# Recognition of a BrnT family toxin by a nanobody

An exposed β-sheet poses a mixed chemical problem. A partner has to cover its nonpolar side chains without stranding the backbone groups and charges that would otherwise bond to water. The site on this BrnT family toxin from Thalassospira was of that kind, with aromatic and aliphatic residues on strands, acidic loops around them and a helix to one side.

Target sequence: MYEWDDSKNKLNAEKHGVAFEQMERFDWDTAFIIPDDRHTELRWFAIGFIGHRVYAVAFAERGDKVRIISLRKANKREQKRYSDVQT

Starting nanobody (VHH): QVQLQESGGGVVGPGGSLRLACAFSGRTSGAYTEAWFRQTPGEERDFVAAIQWGNGLTSYGDFVEGRFTITRDNAKNTVNLQMNFLKPEDTADYYCAALVIRDSGTLRLYWGQGTQVTVSS

All structures and binding outcomes described here were computed, not measured. Residues are numbered sequentially along each chain, without an antibody numbering scheme.

In the starting model, the binder's CDR3 loop lay across target Trp28, Trp44, Phe59 and Val66. CDR1 and CDR2 met the strand carrying target Phe32 and Ile33, while the framework covered target Pro35 and Leu42. Each variant was made from, and compared with, the best design so far, called the working design.

## T106L

The T106L mutant preserved predicted binding. Binder Thr106, in CDR3, had rested against target Asp64, whereas leucine only grazed that residue and target Met1. The added hydrocarbon apparently found little to bury, and the mutation was not kept.

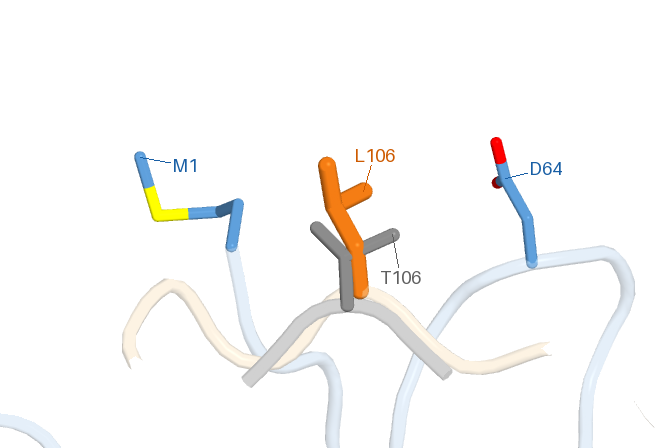
T106L beside target Met1 and Asp64, with the old side chain in gray, the new one in orange and target residues in blue. These views use one predicted model apiece and draw its polar contacts as dashes; the discussion ignores those that don't recur across predictions.

## L57A

Here L57A kept modelled binding steady. Alanine at this CDR2 position still met target Phe32 and Val85, suggesting that leucine's extra carbons had contributed little. The starting sequence remained the working design.

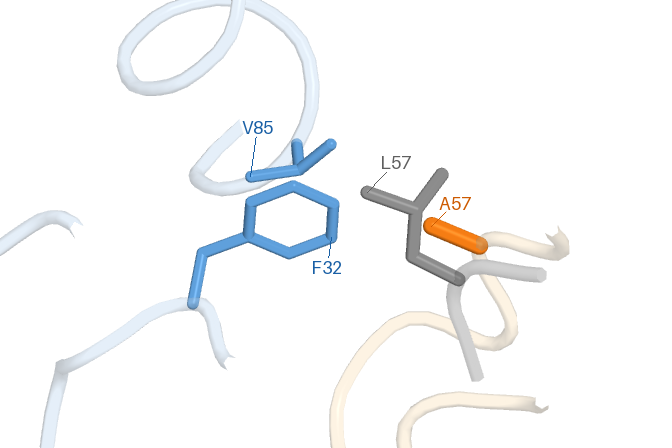
L57A with target Phe32 and Val85.

## L99V+I101E

With L99V+I101E in place, the binder was predicted to bind worse. In CDR3, Leu99 had contacted target Trp44 and Phe59, and Ile101 target Trp28 and Phe59. The variant could not be placed reliably and was discarded. Shortening one side chain or bringing a carboxylate to an aromatic surface could each have been responsible.

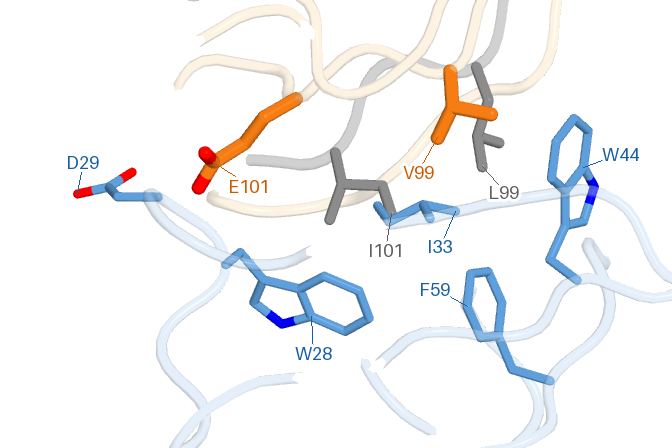
L99V+I101E among target Trp28, Trp44 and Phe59.

## I101Y+L107Y

With I101Y+L107Y applied, computed binding was greatly reduced. Binder Ile101 and Leu107 had shared target Phe59, and the leucine had also touched target Glu61 and Val66 and made a backbone hydrogen bond with Asp64. No dependable complex emerged, so crowding by the phenol rings was only a possible explanation. Neither mutation was retained.

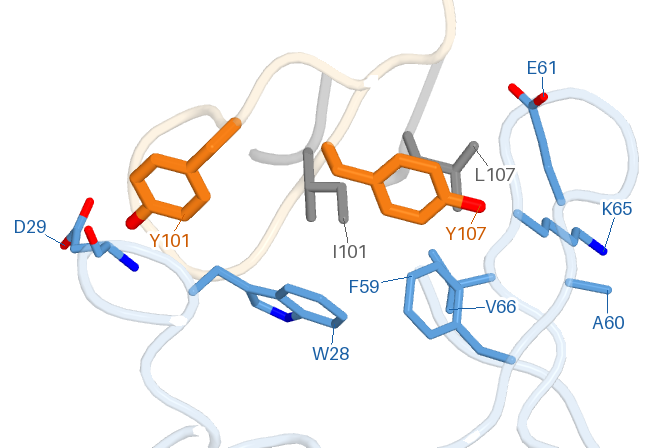
I101Y+L107Y near target Trp28, Phe59, Glu61 and Val66.

## Y32N

For the Y32N variant, predicted affinity rose. Binder Tyr32, in CDR1, had made no lasting contact. Asparagine hydrogen-bonded to the backbone of target Trp28 and lay against target Ile33, its short amide apparently suiting the exposed main chain. Elsewhere, binder Asn55 reached target Val85 and binder Ile101 reached target Val66, while binder Thr106 loosened from target Asp64. This variant became the working design.

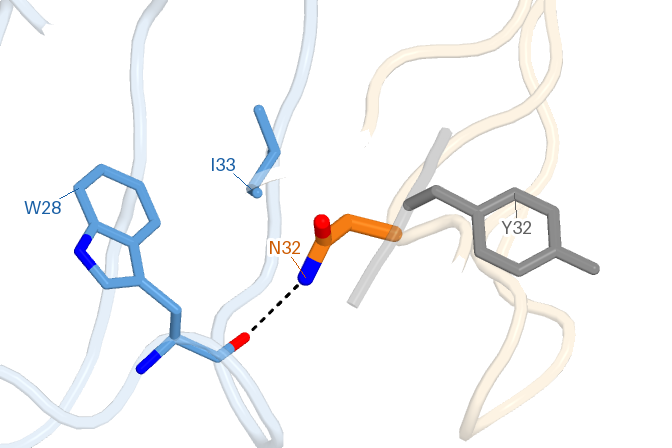
Y32N with target Trp28 and Ile33.

## T33M+Q52W

The T33M+Q52W mutant showed sharply diminished binding in the model. Binder Thr33 and Gln52 had each hydrogen-bonded to the backbone of target Ile33. Methionine instead leaned on target Pro35 and Trp44, and tryptophan kept only target Phe32. Nonpolar contact probably failed to repay the lost bonds to the strand, and the pair was dropped.

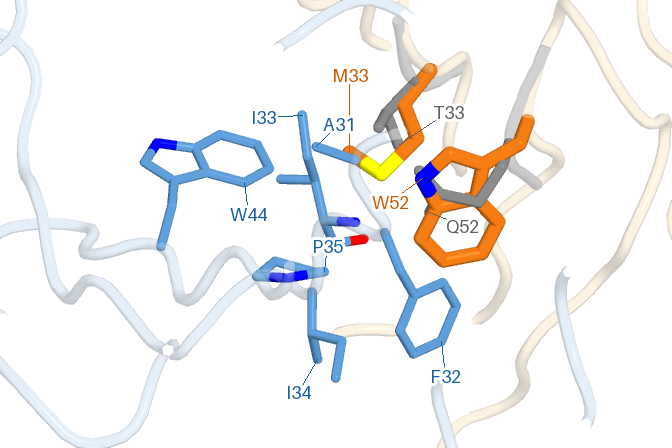
T33M+Q52W beside target Phe32, Ile33, Pro35 and Trp44.

## L57A+R108Y

Here L57A+R108Y raised predicted binding, and both mutations were carried forward. Binder Ala57 retained target Phe32 and Val85. In CDR3, Arg108 had formed a salt bridge with target Asp64, which tyrosine scarcely reached. The earlier neutrality of L57A hinted at a role for R108Y, but that comparison had preceded Y32N. The contacts did not explain the gain.

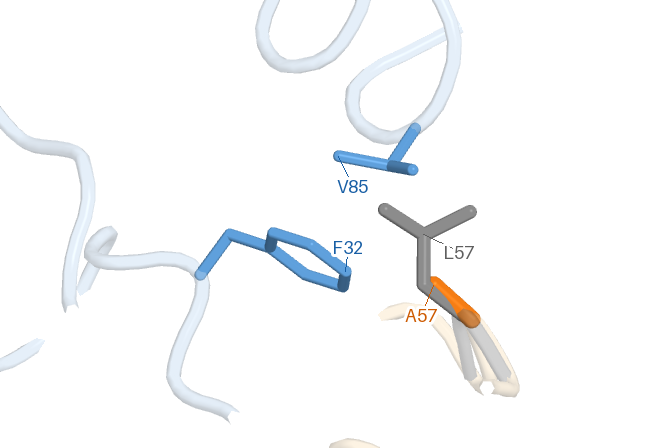
The L57A mutation beside target Phe32 and Val85.

## Q52M+S104M+L107K+L109Y

Carrying Q52M+S104M+L107K+L109Y, the binder was expected to bind far worse. Its Gln52 and Ser104 had bonded to the target backbone at Ile33 and Met1, while its Leu107 and Leu109 had covered target Trp44, Phe59, Glu61 and Val66. Losing the amide or charging a nonpolar contact might have been costly, but without a trustworthy pose the cause stayed open. The set was rejected.

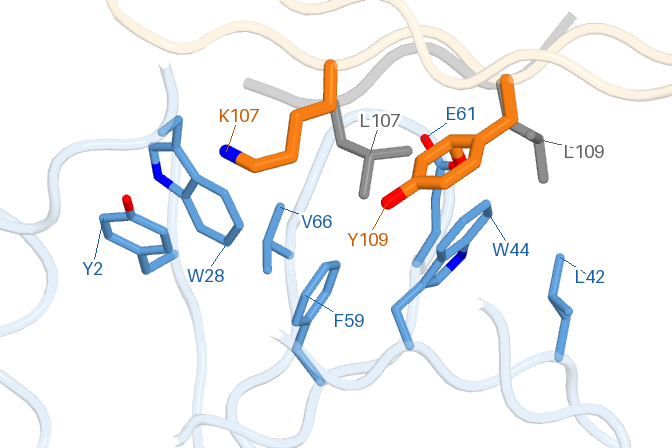
The L107K and L109Y mutations near target Trp44, Phe59, Glu61 and Val66.

## T33I+S104R+T106L+L109G

With T33I+S104R+T106L+L109G applied, predicted binding was much reduced. Glycine at binder position 109 gave up leucine's packing against target Trp44 and Glu61, leaving a backbone hydrogen bond to the glutamate. Isoleucine at binder position 33 met target Ile33 and Trp44, where threonine had lately made only faint contact. Binder Arg104 kept the backbone bond to target Met1, and position 106 stayed peripheral. A looser, less well-packed CDR3 was one plausible cause, and none of the mutations was kept.

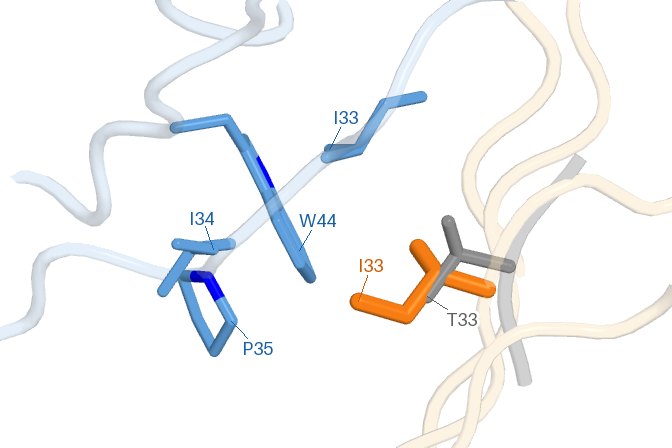
The T33I mutation with target Ile33, Ile34, Pro35 and Trp44.

## Q52L+R102D+L107P+L109I

For the Q52L+R102D+L107P+L109I variant, computed affinity fell steeply. The pose shifted, and binder Leu52 lacked glutamine's bond to target Ile33. Binder Pro107 contacted target Trp28, Phe59 and Val66 but lost the backbone bond to Asp64. Binder Asp102 gave up arginine's slight touch on target Trp28, while binder Ile109 kept leucine's partners. Lost hydrogen bonds and added negative charge near an acidic site could both have mattered. The working design stood.

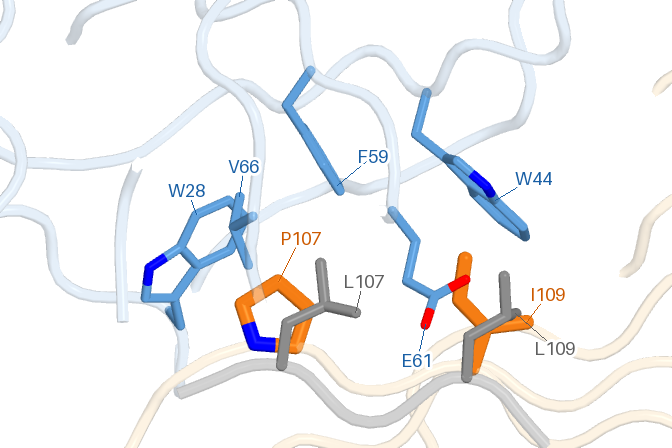
L107P and L109I near target Trp28, Trp44, Phe59, Glu61 and Val66, with the old binder laid onto the new pose.

## T106L with Y32N+L57A+R108Y present

The T106L mutant again left predicted binding preserved. Threonine and leucine alike only brushed target Met1 and Asp64, so this side chain seemed to matter little in this pose. Threonine stayed.

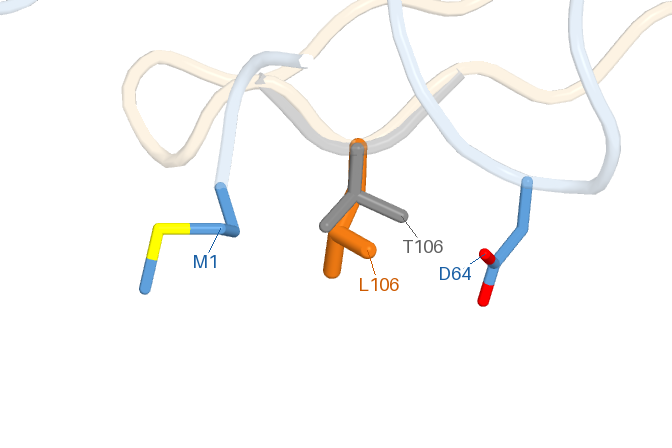
T106L next to target Met1 and Asp64.

## L99W+L107H

Here L99W+L107H greatly lowered modelled binding. The two binder leucines had converged on target Phe59, with Leu99 also reaching target Trp44 and Leu107 target Glu61 and Val66. The variant gave no credible bound structure and was set aside. As with the paired tyrosines, aromatic rings may have fitted poorly where aliphatic groups had lain.

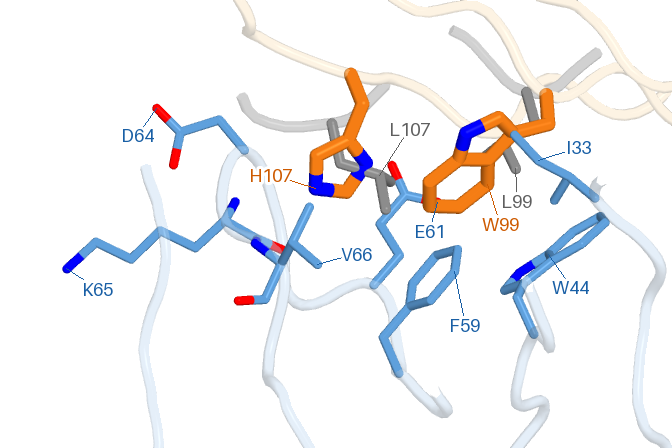
L99W+L107H among target Trp44, Phe59, Glu61 and Val66.

## A57N+R102W

With A57N+R102W in place, the binder was predicted to bind much worse. Binder Asn57 kept target Val85 but lost Phe32, and binder Trp102, like arginine, merely skimmed target Trp28. Binder Ile101 also left target Val66. A polar amide on a nonpolar patch, or removal of a positive charge near acidic loops, might account for the loss. The pair was not adopted.

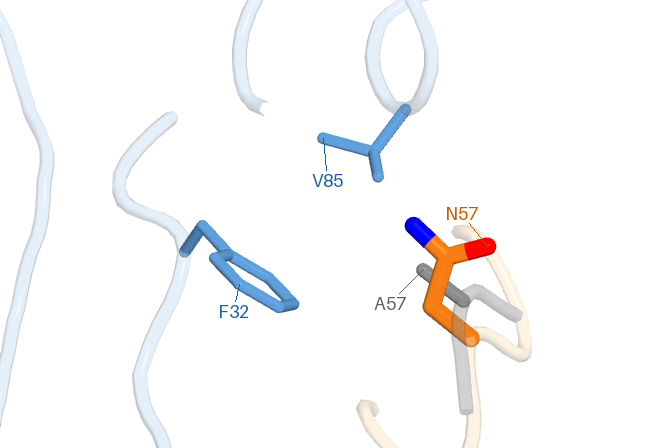
The A57N mutation with target Phe32 and Val85.

## Q52V+L107K

With Q52V+L107K applied, expected binding was severely reduced. Binder Val52 touched target Phe32 but could not replace glutamine's bond to target Ile33. Binder Lys107 kept the backbone bond to target Asp64 and added a bond to Gly63, yet lay along target Glu61 and Lys65, away from Phe59 and Val66. The new polar contacts apparently did not offset these losses, and the variant was discarded.

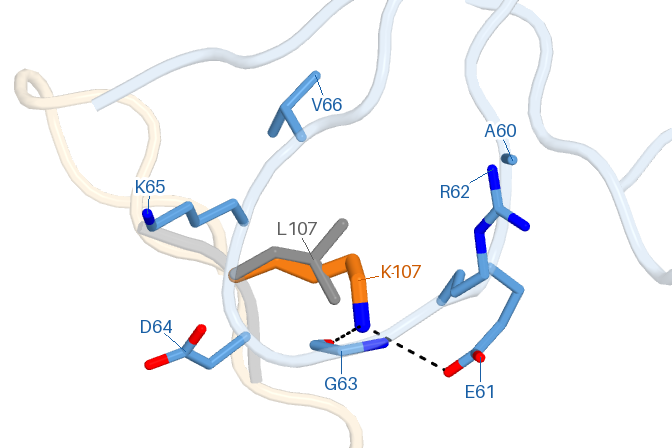
The L107K mutation beside target Glu61, Gly63, Asp64, Lys65 and Val66.

## L107P+L109T

For the L107P+L109T variant, predicted affinity stayed level. Proline, which has no backbone NH, lost the bond to target Asp64 but added target Trp28 to its contacts with Phe59 and Val66. Binder Thr109 stayed on target Trp44 and hydrogen-bonded to target Glu61. Gains and losses seemed to balance, and the working design was unchanged.

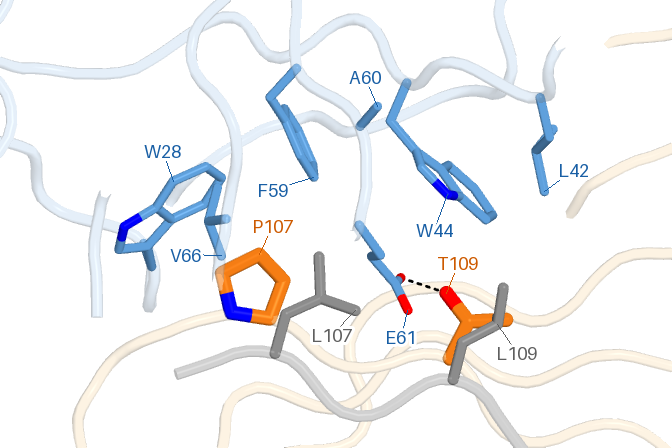
L107P+L109T with target Trp28, Trp44, Phe59, Glu61 and Val66.

## G54R+N55S

The G54R+N55S mutant showed enhanced computed binding. In CDR2, Gly54 had lacked a stable partner, whereas arginine lay against target Asp29. Binder Ser55 gave up asparagine's bond to the backbone of target Val85 and only lightly met Val85 and Gln86. Charge complementarity may have helped, although the mutations were not tried separately. Both entered the working design.

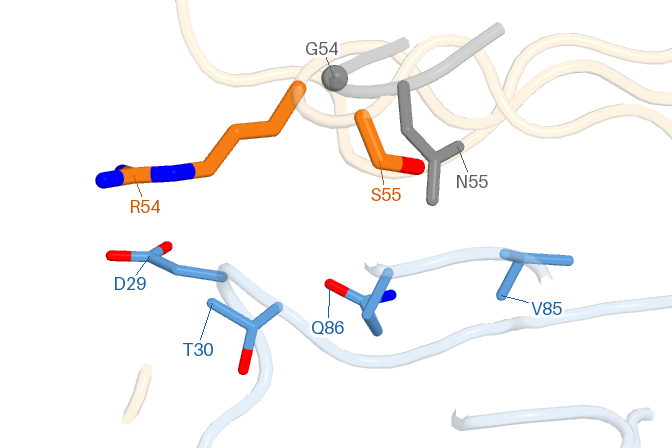
G54R+N55S near target Asp29, Thr30, Val85 and Gln86.

## Q52Y+T106L+L107P+L109V

Here Q52Y+T106L+L107P+L109V raised predicted binding, and the set was kept. In a shifted pose, binder Tyr52 replaced glutamine's bond to target Ile33 with bonds to the target's Ala31 backbone and Gln86, while resting against Phe32 and Val85. Binder Thr33 regained its bond to target Ile33, and binder Asn32 switched from target Trp28 to Ala31.

In CDR3, the previously marginal position 106 now pressed leucine against target Met1, Tyr2 and Val66. Binder Pro107 lost the bond to target Asp64 but covered target Trp28, Phe59 and Val66, and binder Val109 retained target Trp44 and Glu61. Since T106L alone had been neutral, the mutations may have cooperated through the new pose, and none could be credited singly.

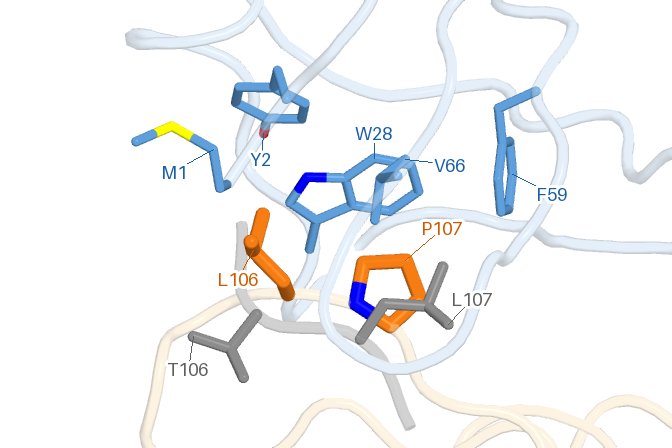
T106L and L107P with target Met1, Tyr2, Trp28, Phe59 and Val66, with the old binder laid onto the new pose.

## The resulting design

The best design overall carried Y32N+Q52Y+G54R+N55S+L57A+T106L+L107P+R108Y+L109V and was predicted to bind far better than the starting nanobody.

Final sequence: QVQLQESGGGVVGPGGSLRLACAFSGRTSGANTEAWFRQTPGEERDFVAAIYWRSGATSYGDFVEGRFTITRDNAKNTVNLQMNFLKPEDTADYYCAALVIRDSGLPYVYWGQGTQVTVSS

Its interface was modelled with confidence. Binder Arg54 had moved from target Asp29 to a hydrogen bond with Gln86, binder Ser55 bonded to the backbone of target Val85, and binder Arg102 formed a salt bridge with target Asp64.

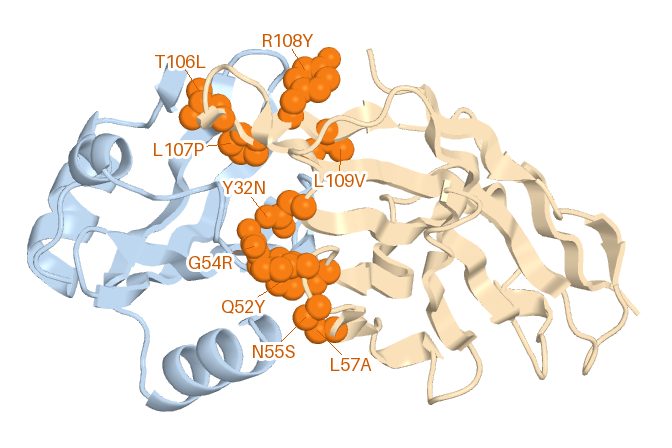
The final complex, with the target in pale blue, the binder in pale orange and side chains that differ from the start as orange spheres.

## What the target asked of a binder

The predictions favored aliphatic CDR3 side chains over target Trp28, Trp44, Phe59 and Val66: leucine at binder position 99, isoleucine at 101, and leucine or proline at 107. Binder position 109 accommodated leucine, valine or threonine, while framework Phe37, Phe47 and Trp111 covered the patch around target Pro35 and Leu42.

Along the target backbone at Ala31 and Ile33, the models favored hydrogen-bonding partners, namely binder Asn32, Thr33, and glutamine or tyrosine at 52. A nonpolar residue suited binder position 57, and the best design had arginines at 54 and 102.

The predictions disfavored variants with aromatic or charged residues at binder positions 99, 101 or 107, glycine at 109, or a side chain at 52 that made no hydrogen bond. Because those mutations always came with others, the cautions apply more firmly to the combinations than to any single residue.